Substitutions in a minibinder against a zinc D-Ala-D-Ala carboxypeptidase

The target was the zinc D-Ala-D-Ala carboxypeptidase of Anaerofustis, or possibly one domain of it.

Target sequence: MAVKKYSLKKQGNLALSKNFKVKEFACKDGDTILIDSDLITYLQKIRDHFGKPVRITSGYRTVAYNAKIGGATGSYHTKGQAADSVISGVKPDDIAKYAESLGCLGIGSYNDDMFNHIDTRKIKFYWRNQSCTAVSTFGGGKTTKPTLKKGVVNVDWVKKLQTALNTKNKSGLKVDGDFGAKTDIAVKAYQKAKGLLVDGIVGNKTWAALGL

Starting binder sequence: MTLELEMDSFNPSKQAKKIAELMKKYGADTLILKGKDGRKYSILRNKESNELLVPYRDKDGKPIPFTVFLPKQ

This is the structural model for those sequences.
Amino acid sequence: MAVKKYSLKKQGNLALSKNFKVKEFACKDGDTILIDSDLITYLQKIRDHFGKPVRITSGYRTVAYNAKIGGATGSYHTKGQAADSVISGVKPDDIAKYAESLGCLGIGSYNDDMFNHIDTRKIKFYWRNQSCTAVSTFGGGKTTKPTLKKGVVNVDWVKKLQTALNTKNKSGLKVDGDFGAKTDIAVKAYQKAKGLLVDGIVGNKTWAALGL
Amino acid sequence: MTLELEMDSFNPSKQAKKIAELMKKYGADTLILKGKDGRKYSILRNKESNELLVPYRDKDGKPIPFTVFLPKQ
Repeated sequence: MAVKKYSLKKQGNLALSKNFKVKEFACKDGDTILIDSDLITYLQKIRDHFGKPVRITSGYRTVAYNAKIGGATGSYHTKGQAADSVISGVKPDDIAKYAESLGCLGIGSYNDDMFNHIDTRKIKFYWRNQSCTAVSTFGGGKTTKPTLKKGVVNVDWVKKLQTALNTKNKSGLKVDGDFGAKTDIAVKAYQKAKGLLVDGIVGNKTWAALGL
Repeated sequence: MTLELEMDSFNPSKQAKKIAELMKKYGADTLILKGKDGRKYSILRNKESNELLVPYRDKDGKPIPFTVFLPKQ
């Protein structure tokens, strides 16, 4: 985690990651922009997971600008640690659930207004909507392992499966996150080797045999 | 007794510390606010971080909550 200082004029077009540039986080007042690198890591992972543009509607706010819009003096936006964002066609609670699974500790999910707040705070504080309804989890804590089979789209978990099969059964799979015919064959071979039901379906018993 | 504050008159910078002290005195993590629209809003207190989440209105009148940092006590 590192909060870095940027200049909008000099560095606005600088890439922070594959899909995010400095200028997207600029405050409307002034040239200085503060950005926490951990915030960008969360946002880029969210972008990769949903496969759709993440539009930053509010990033860094100067203390002066934050006060001008009626905000409190303690906002994580004034520390460069927060972003409000929108993914068109994706429910804010789904984004919040995924952000929780990444270990993000500051999450506001606004289903009525169709946006999310995330920040890099160090002690969990989650809420829903303008009402500030308290939330203990969006369901993204310790992940219940998904059921995987040929044709299921779940890039991160399919990569975990392919890696585990390569390690445990020397399956020789390309770790590409695509549960295709080769991964199906490898799962069935592993299930047969472990005396499991040979169905190509990675459920609790197959995960447990893989040590996951 | 229910304490009601009008949300449009709430000033997070001026009132948040006072409200947090009241919530701490009564051991409350939630304080209910009533907006002029008749809807209920909450002030949330996180005991572990000593942070307060407060509703406020932006310049366009949209209520968007955000965090107030409180001094550790």

All structures and outcomes here came from computed predictions of the interface, not from measurements.

1. Pro55Gly, in the binder's fourth strand, ranked better than the starting design. Proline had rested against target Cys132, whereas glycine only grazed that residue and Gln130. Nearby, binder Arg57 gained a salt bridge to target Asp113, and binder Ser42 settled against target Ser131. Removing the rigid ring may have let the sheet fit more closely. This variant became the current lead.

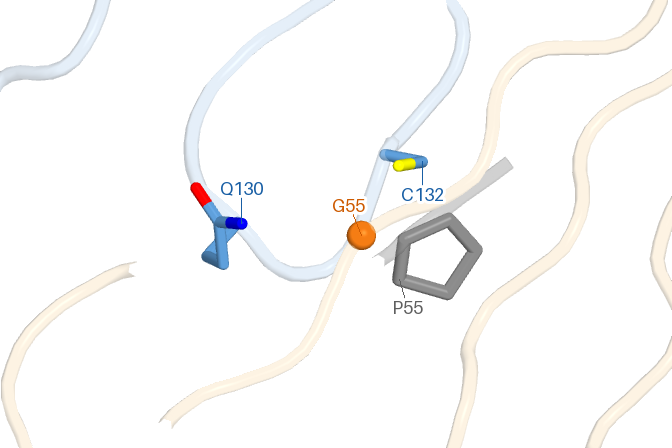
Pro55Gly beside target Gln130 and Cys132, with the old side chain in gray, the new residue in orange and target residues in blue. Dashes in these pictures mark polar contacts in a single prediction; a bond that most other predictions lack is treated as absent in the text.

2. Ser42Thr/Asn46Asp ranked far worse than the current lead and was dropped. In the binder's third strand, Ser42 had touched target Ser131 and Cys132, while Asn46 had hydrogen-bonded to the backbone of target Lys124 and leaned on Phe125. The variant could not be placed reliably on the target. Aspartate lacks asparagine's side-chain hydrogen-bond donor, a possible cause, but either substitution could have been responsible.

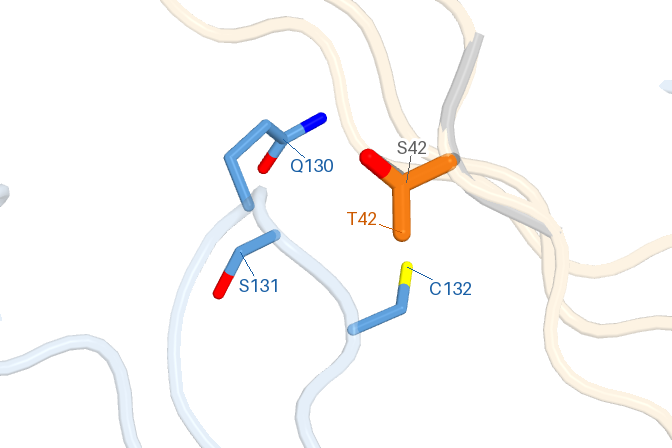
Ser42Thr, overlaid on the earlier design's pose, with target Gln130, Ser131 and Cys132.

3. Glu51Lys was predicted to weaken binding greatly. This fourth-strand glutamate had formed a salt bridge with target Arg121, a hydrogen bond with Tyr76 and a contact with Phe125. No dependable complex emerged with lysine, probably because the charge reversal turned attraction to the arginine into repulsion. Glutamate stayed.

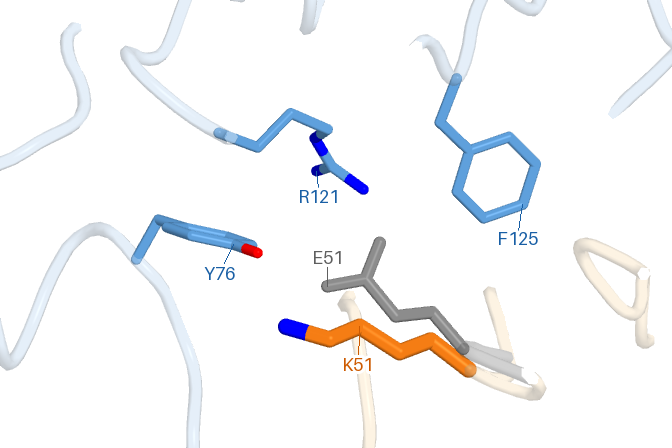
Glu51Lys, overlaid on the earlier design's pose, with target Tyr76, Arg121 and Phe125.

4. Leu5Ile, in the binder's first strand, ranked worse and was not kept. Neither residue made lasting contact with the target, so the contacts did not explain the loss.

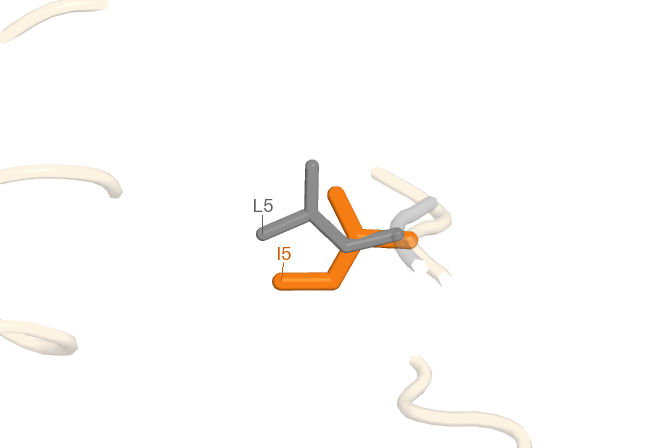
Leu5Ile, with no target residue near enough to be drawn.

5. Arg57Lys/Phe69Leu left the ranking about the same, and the current lead stood. Lysine preserved the contact with target Gln130 but lacked arginine's salt bridge to Asp113. In the binder's fifth strand, Phe69 had no stable partner in the current lead, and leucine only brushed target Thr73 and Lys79. The salt bridge therefore seemed dispensable, at least in this pairing.

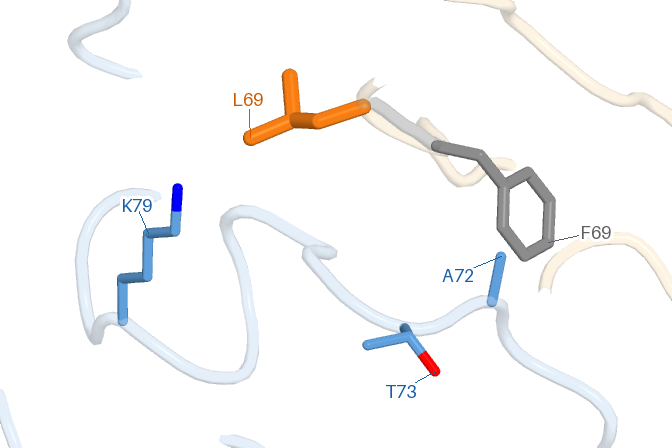
Phe69Leu near target Ala72, Thr73 and Lys79.

6. With Asn46Ala/Phe69Leu, the design was predicted to bind far worse and was discarded. Its position on the target was uncertain. Alanine removed the amide that had reached the backbone of target Lys124. Because Phe69Leu had been tolerated in trial 5, and trial 2 had also replaced binder Asn46, losing that asparagine was the likelier cause, although it was not tested alone.

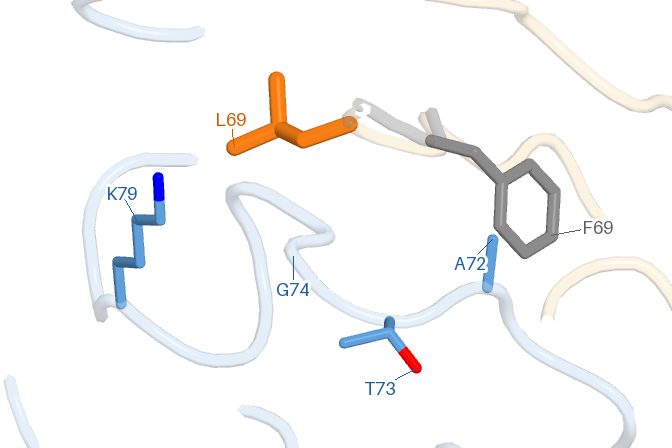
Phe69Leu with target Ala72, Thr73, Gly74 and Lys79.

7. Ser49Leu, in the loop between the binder's third and fourth strands, ranked far worse. Both residues lay against target Ile123, but binder Asn46 lost its hydrogen bond to target Lys124, and binder Glu51 lost contact with target Phe125. A new contact between binder Phe69 and target Ser75 did not compensate. The bulkier side chain may have displaced the loop and its neighbors, and serine was retained.

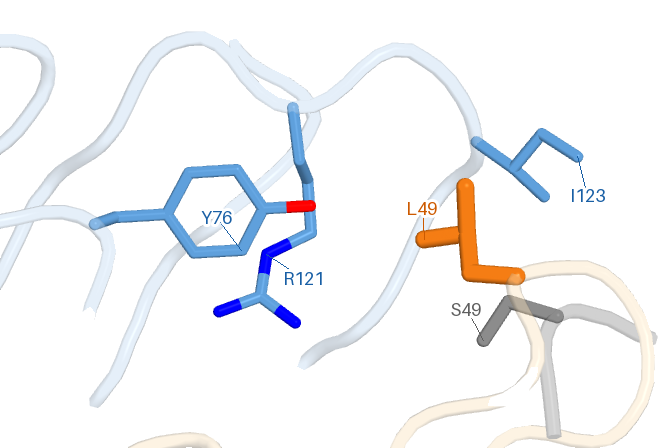
Ser49Leu with target Tyr76, Arg121 and Ile123.

8. Glu48Leu/Pro65His was predicted to strengthen binding and became the current lead. Binder Pro65, in the fifth strand, had scarcely reached target Arg61. Histidine made a backbone hydrogen bond to that arginine, hydrogen-bonded to target Asp84, and nestled among target Tyr110, Phe115 and His117. In the binder's loop, Leu48 touched target Ile123 more lightly than glutamate had. Binder Tyr56 and Phe66 also gained contact with target Ile69, and binder Pro12 with target Gly70. A polar ring plausibly suited the aromatic and acidic patch, but the trial did not separate the two substitutions.

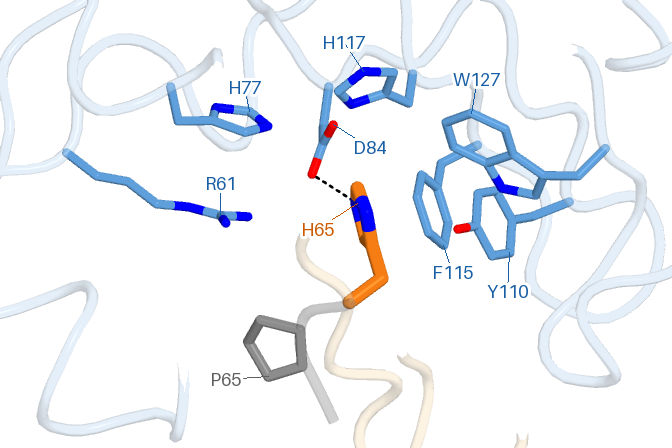
Pro65His among target Arg61, His77, Asp84, Tyr110, Phe115, His117 and Trp127.

9. Pro12Asn/Glu51Trp ranked far worse and was rejected. In the binder's helix, asparagine gave up proline's contact with target Gly70. Tryptophan still lay against target Tyr76, but without glutamate's hydrogen bond to it, the salt bridge to Arg121 or the contact with Phe125. Binder Ser49 also parted from target Ile123, and binder Thr67 from target Tyr76. The result fitted a need for an acid at position 51, though Pro12Asn may have contributed.

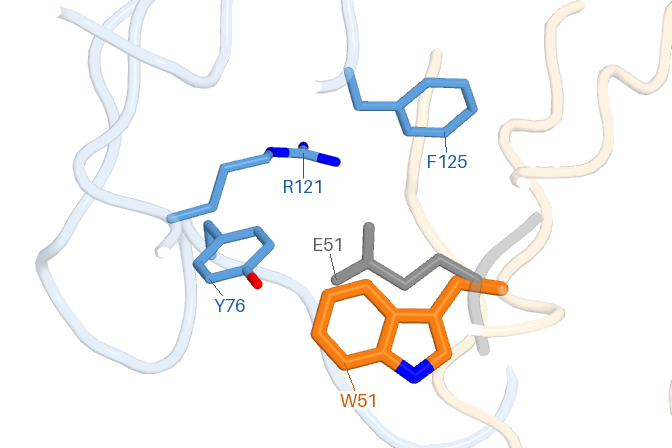
Glu51Trp with target Tyr76, Arg121 and Phe125.

10. Thr67Glu, in the fifth strand, was predicted to weaken binding sharply, so threonine remained. Threonine had touched target Tyr76 and hydrogen-bonded to Arg121. Glutamate kept the former contact and formed a salt bridge with the arginine, but it also came close to negatively charged target Asp119. Binder His65 lost its hydrogen bond to target Asp84 and gained one to target His117. Repulsion and rearrangement apparently outweighed the new salt bridge.

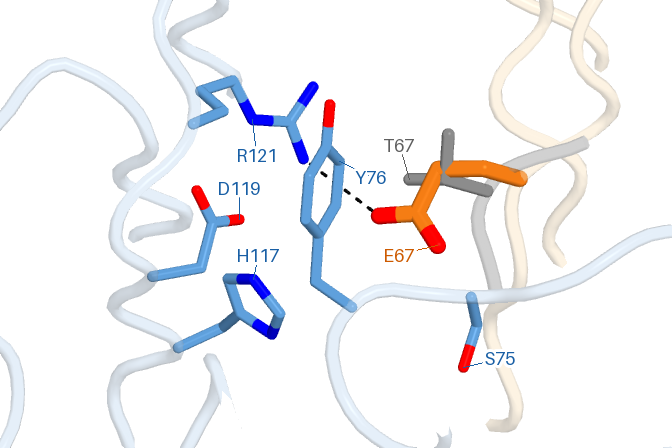
Thr67Glu with target Ser75, Tyr76, His117, Asp119 and Arg121.

11. Leu53His ranked about level with the current lead and was not adopted. This fourth-strand leucine had covered target Phe125, Trp127 and Cys132. Histidine kept the aromatic contacts and hydrogen-bonded to target Tyr110, as binder His65 now did too. However, it no longer reached target Cys132, and binder Tyr56 and Phe66 left target Ile69. Polar gains may have balanced the lost packing.

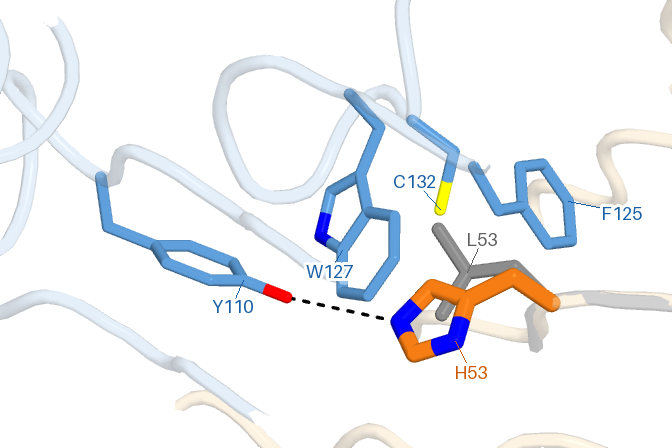
Leu53His with target Tyr110, Phe125, Trp127 and Cys132.

12. Leu48Asn made no appreciable difference to predicted binding, and leucine stayed. Both side chains merely skimmed target Ile123, suggesting that this loop position gained little from being hydrophobic.

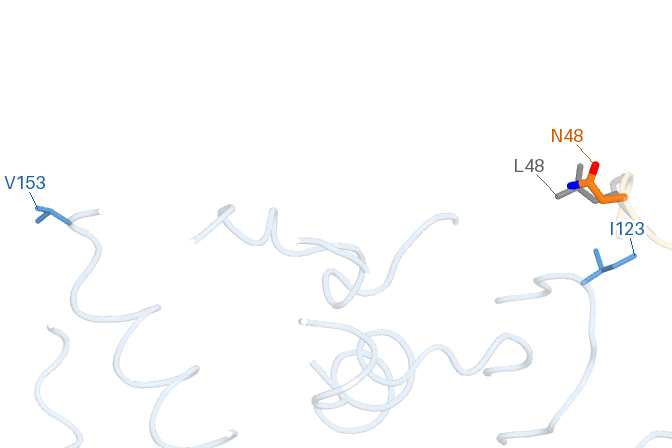
Leu48Asn near target Ile123 and Val153.

13. Gly55Tyr/His65Phe ranked far worse and was set aside. Unlike glycine, tyrosine pressed against target Tyr110, Gln130 and Cys132 and hydrogen-bonded to Asp113, yet binder Ser42 lost its contact with target Cys132. Phenylalanine retained histidine's aromatic neighbors but lacked the hydrogen bonds to target Arg61 and Asp84. Crowding at position 55, lost polar bonds at position 65, or both could have accounted for the drop.

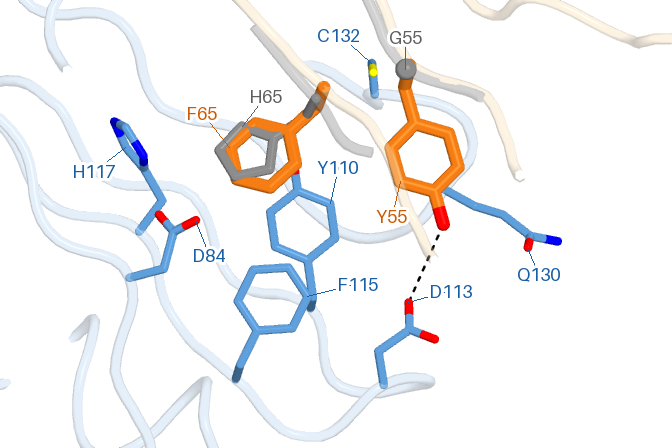
Gly55Tyr/His65Phe with target Asp84, Tyr110, Asp113, Phe115, His117, Gln130 and Cys132.

14. Gly55Lys gave a design predicted to bind far worse, and glycine was kept. Lysine added a hydrogen bond to the backbone of target Asn129, but binder Ser42, Leu53 and Pro12 came away from target Ser131, Cys132 and Gly70, respectively. Together with the proline and tyrosine results, this suggested that a sizable side chain here disturbed the seating of the surrounding sheet.

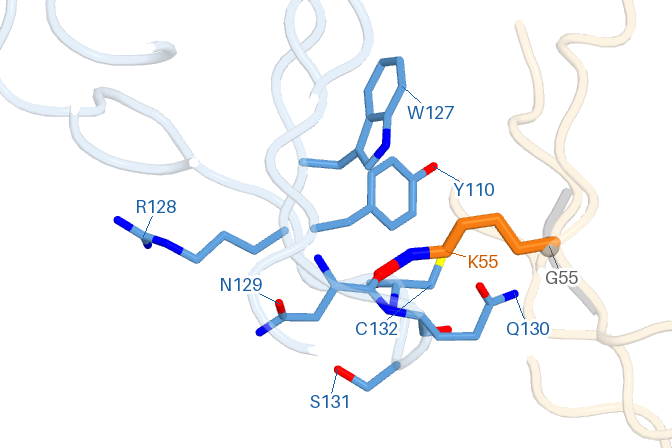
Gly55Lys with target Tyr110 and the stretch from Trp127 to Cys132.

15. Gly35Thr/Leu48Glu ranked better and became the current lead. Position 35, in the binder's second strand, had no persistent target contact before or after. The restored glutamate at position 48 only grazed target Ile123, as leucine had, and binder Phe66 lost its contact with target Ile69. These contacts did not explain the gain, and neither substitution could be credited alone.

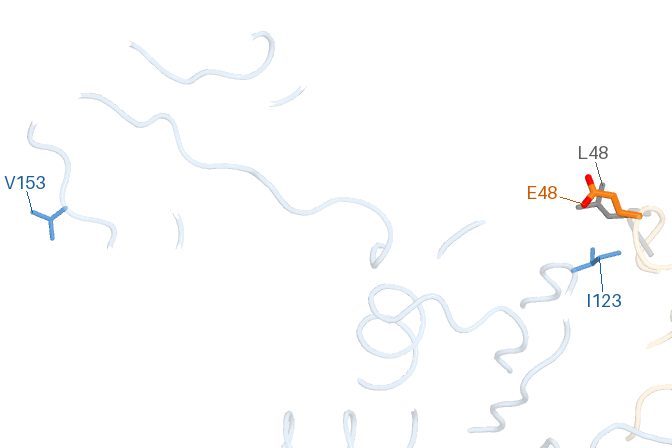
Leu48Glu near target Ile123 and Val153.

16. Glu51Met/Tyr56Phe was predicted to weaken binding greatly and was not carried forward. Methionine still lay against target Tyr76 and Phe125 but supplied neither the hydrogen bond to Tyr76 nor the salt bridge to Arg121. Binder Tyr56 had hydrogen-bonded to the backbone of target Ile69 and, through its own backbone, to target Gln130; phenylalanine simply rested on target Gly70. Both substitutions removed polar interactions, so their shares of the loss remained unresolved.

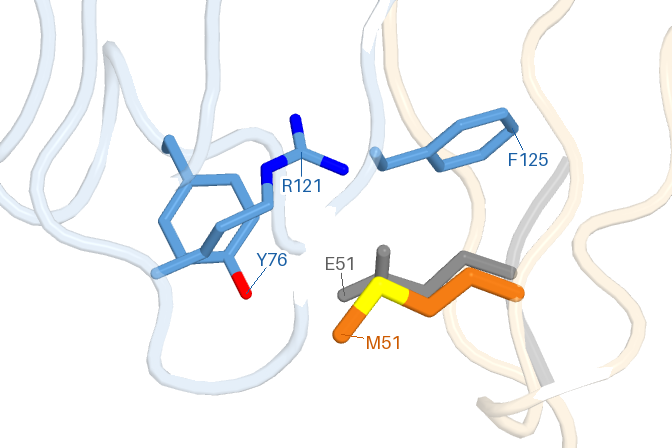
Glu51Met with target Tyr76, Arg121 and Phe125.

The best design overall came from trial 15. It differed from the start by Gly35Thr/Pro55Gly/Pro65His, ranked far better, and had a confidently predicted interface.

Final binder sequence: MTLELEMDSFNPSKQAKKIAELMKKYGADTLILKTKDGRKYSILRNKESNELLVGYRDKDGKPIHFTVFLPKQ

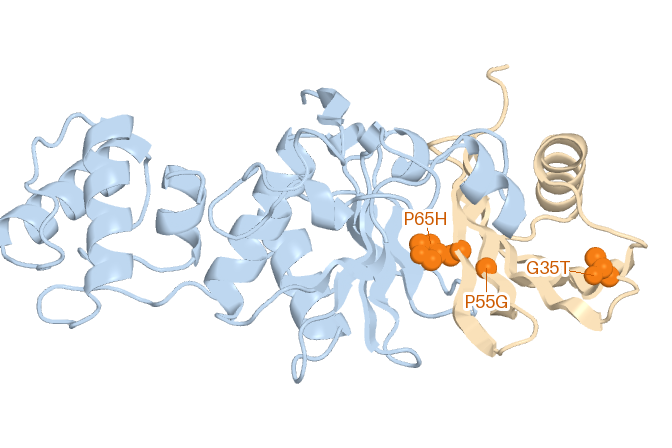
The final complex, with the target in pale blue, the binder in pale orange and side chains that differ from the start as orange spheres.

The predictions favored an interface carried mainly by the binder's third, fourth and fifth strands. At binder position 51 they favored glutamate, facing target Arg121 and Tyr76. Every variant that replaced it ranked far worse, although only lysine was tested alone. The same held for binder Asn46, whose amide reached the backbone of target Lys124, on the evidence of paired substitutions. Position 55 did best as glycine. At position 65, paired substitutions pointed to histidine, a ring that could both join the target's aromatic cluster and hydrogen-bond to its Asp84.

Around these sites, the predictions favored a small serine at binder position 49 and a neutral threonine at 67, with weaker evidence for tyrosine at 56. Position 53 accepted leucine or histidine against target Phe125 and Trp127, and position 48 appeared permissive. They argued against bulk at 49 or 55, a positive charge at 51, and an acid at 67 beside target Asp119. A new hydrogen bond or salt bridge was no guarantee of better predicted binding when neighboring contacts were lost along with it.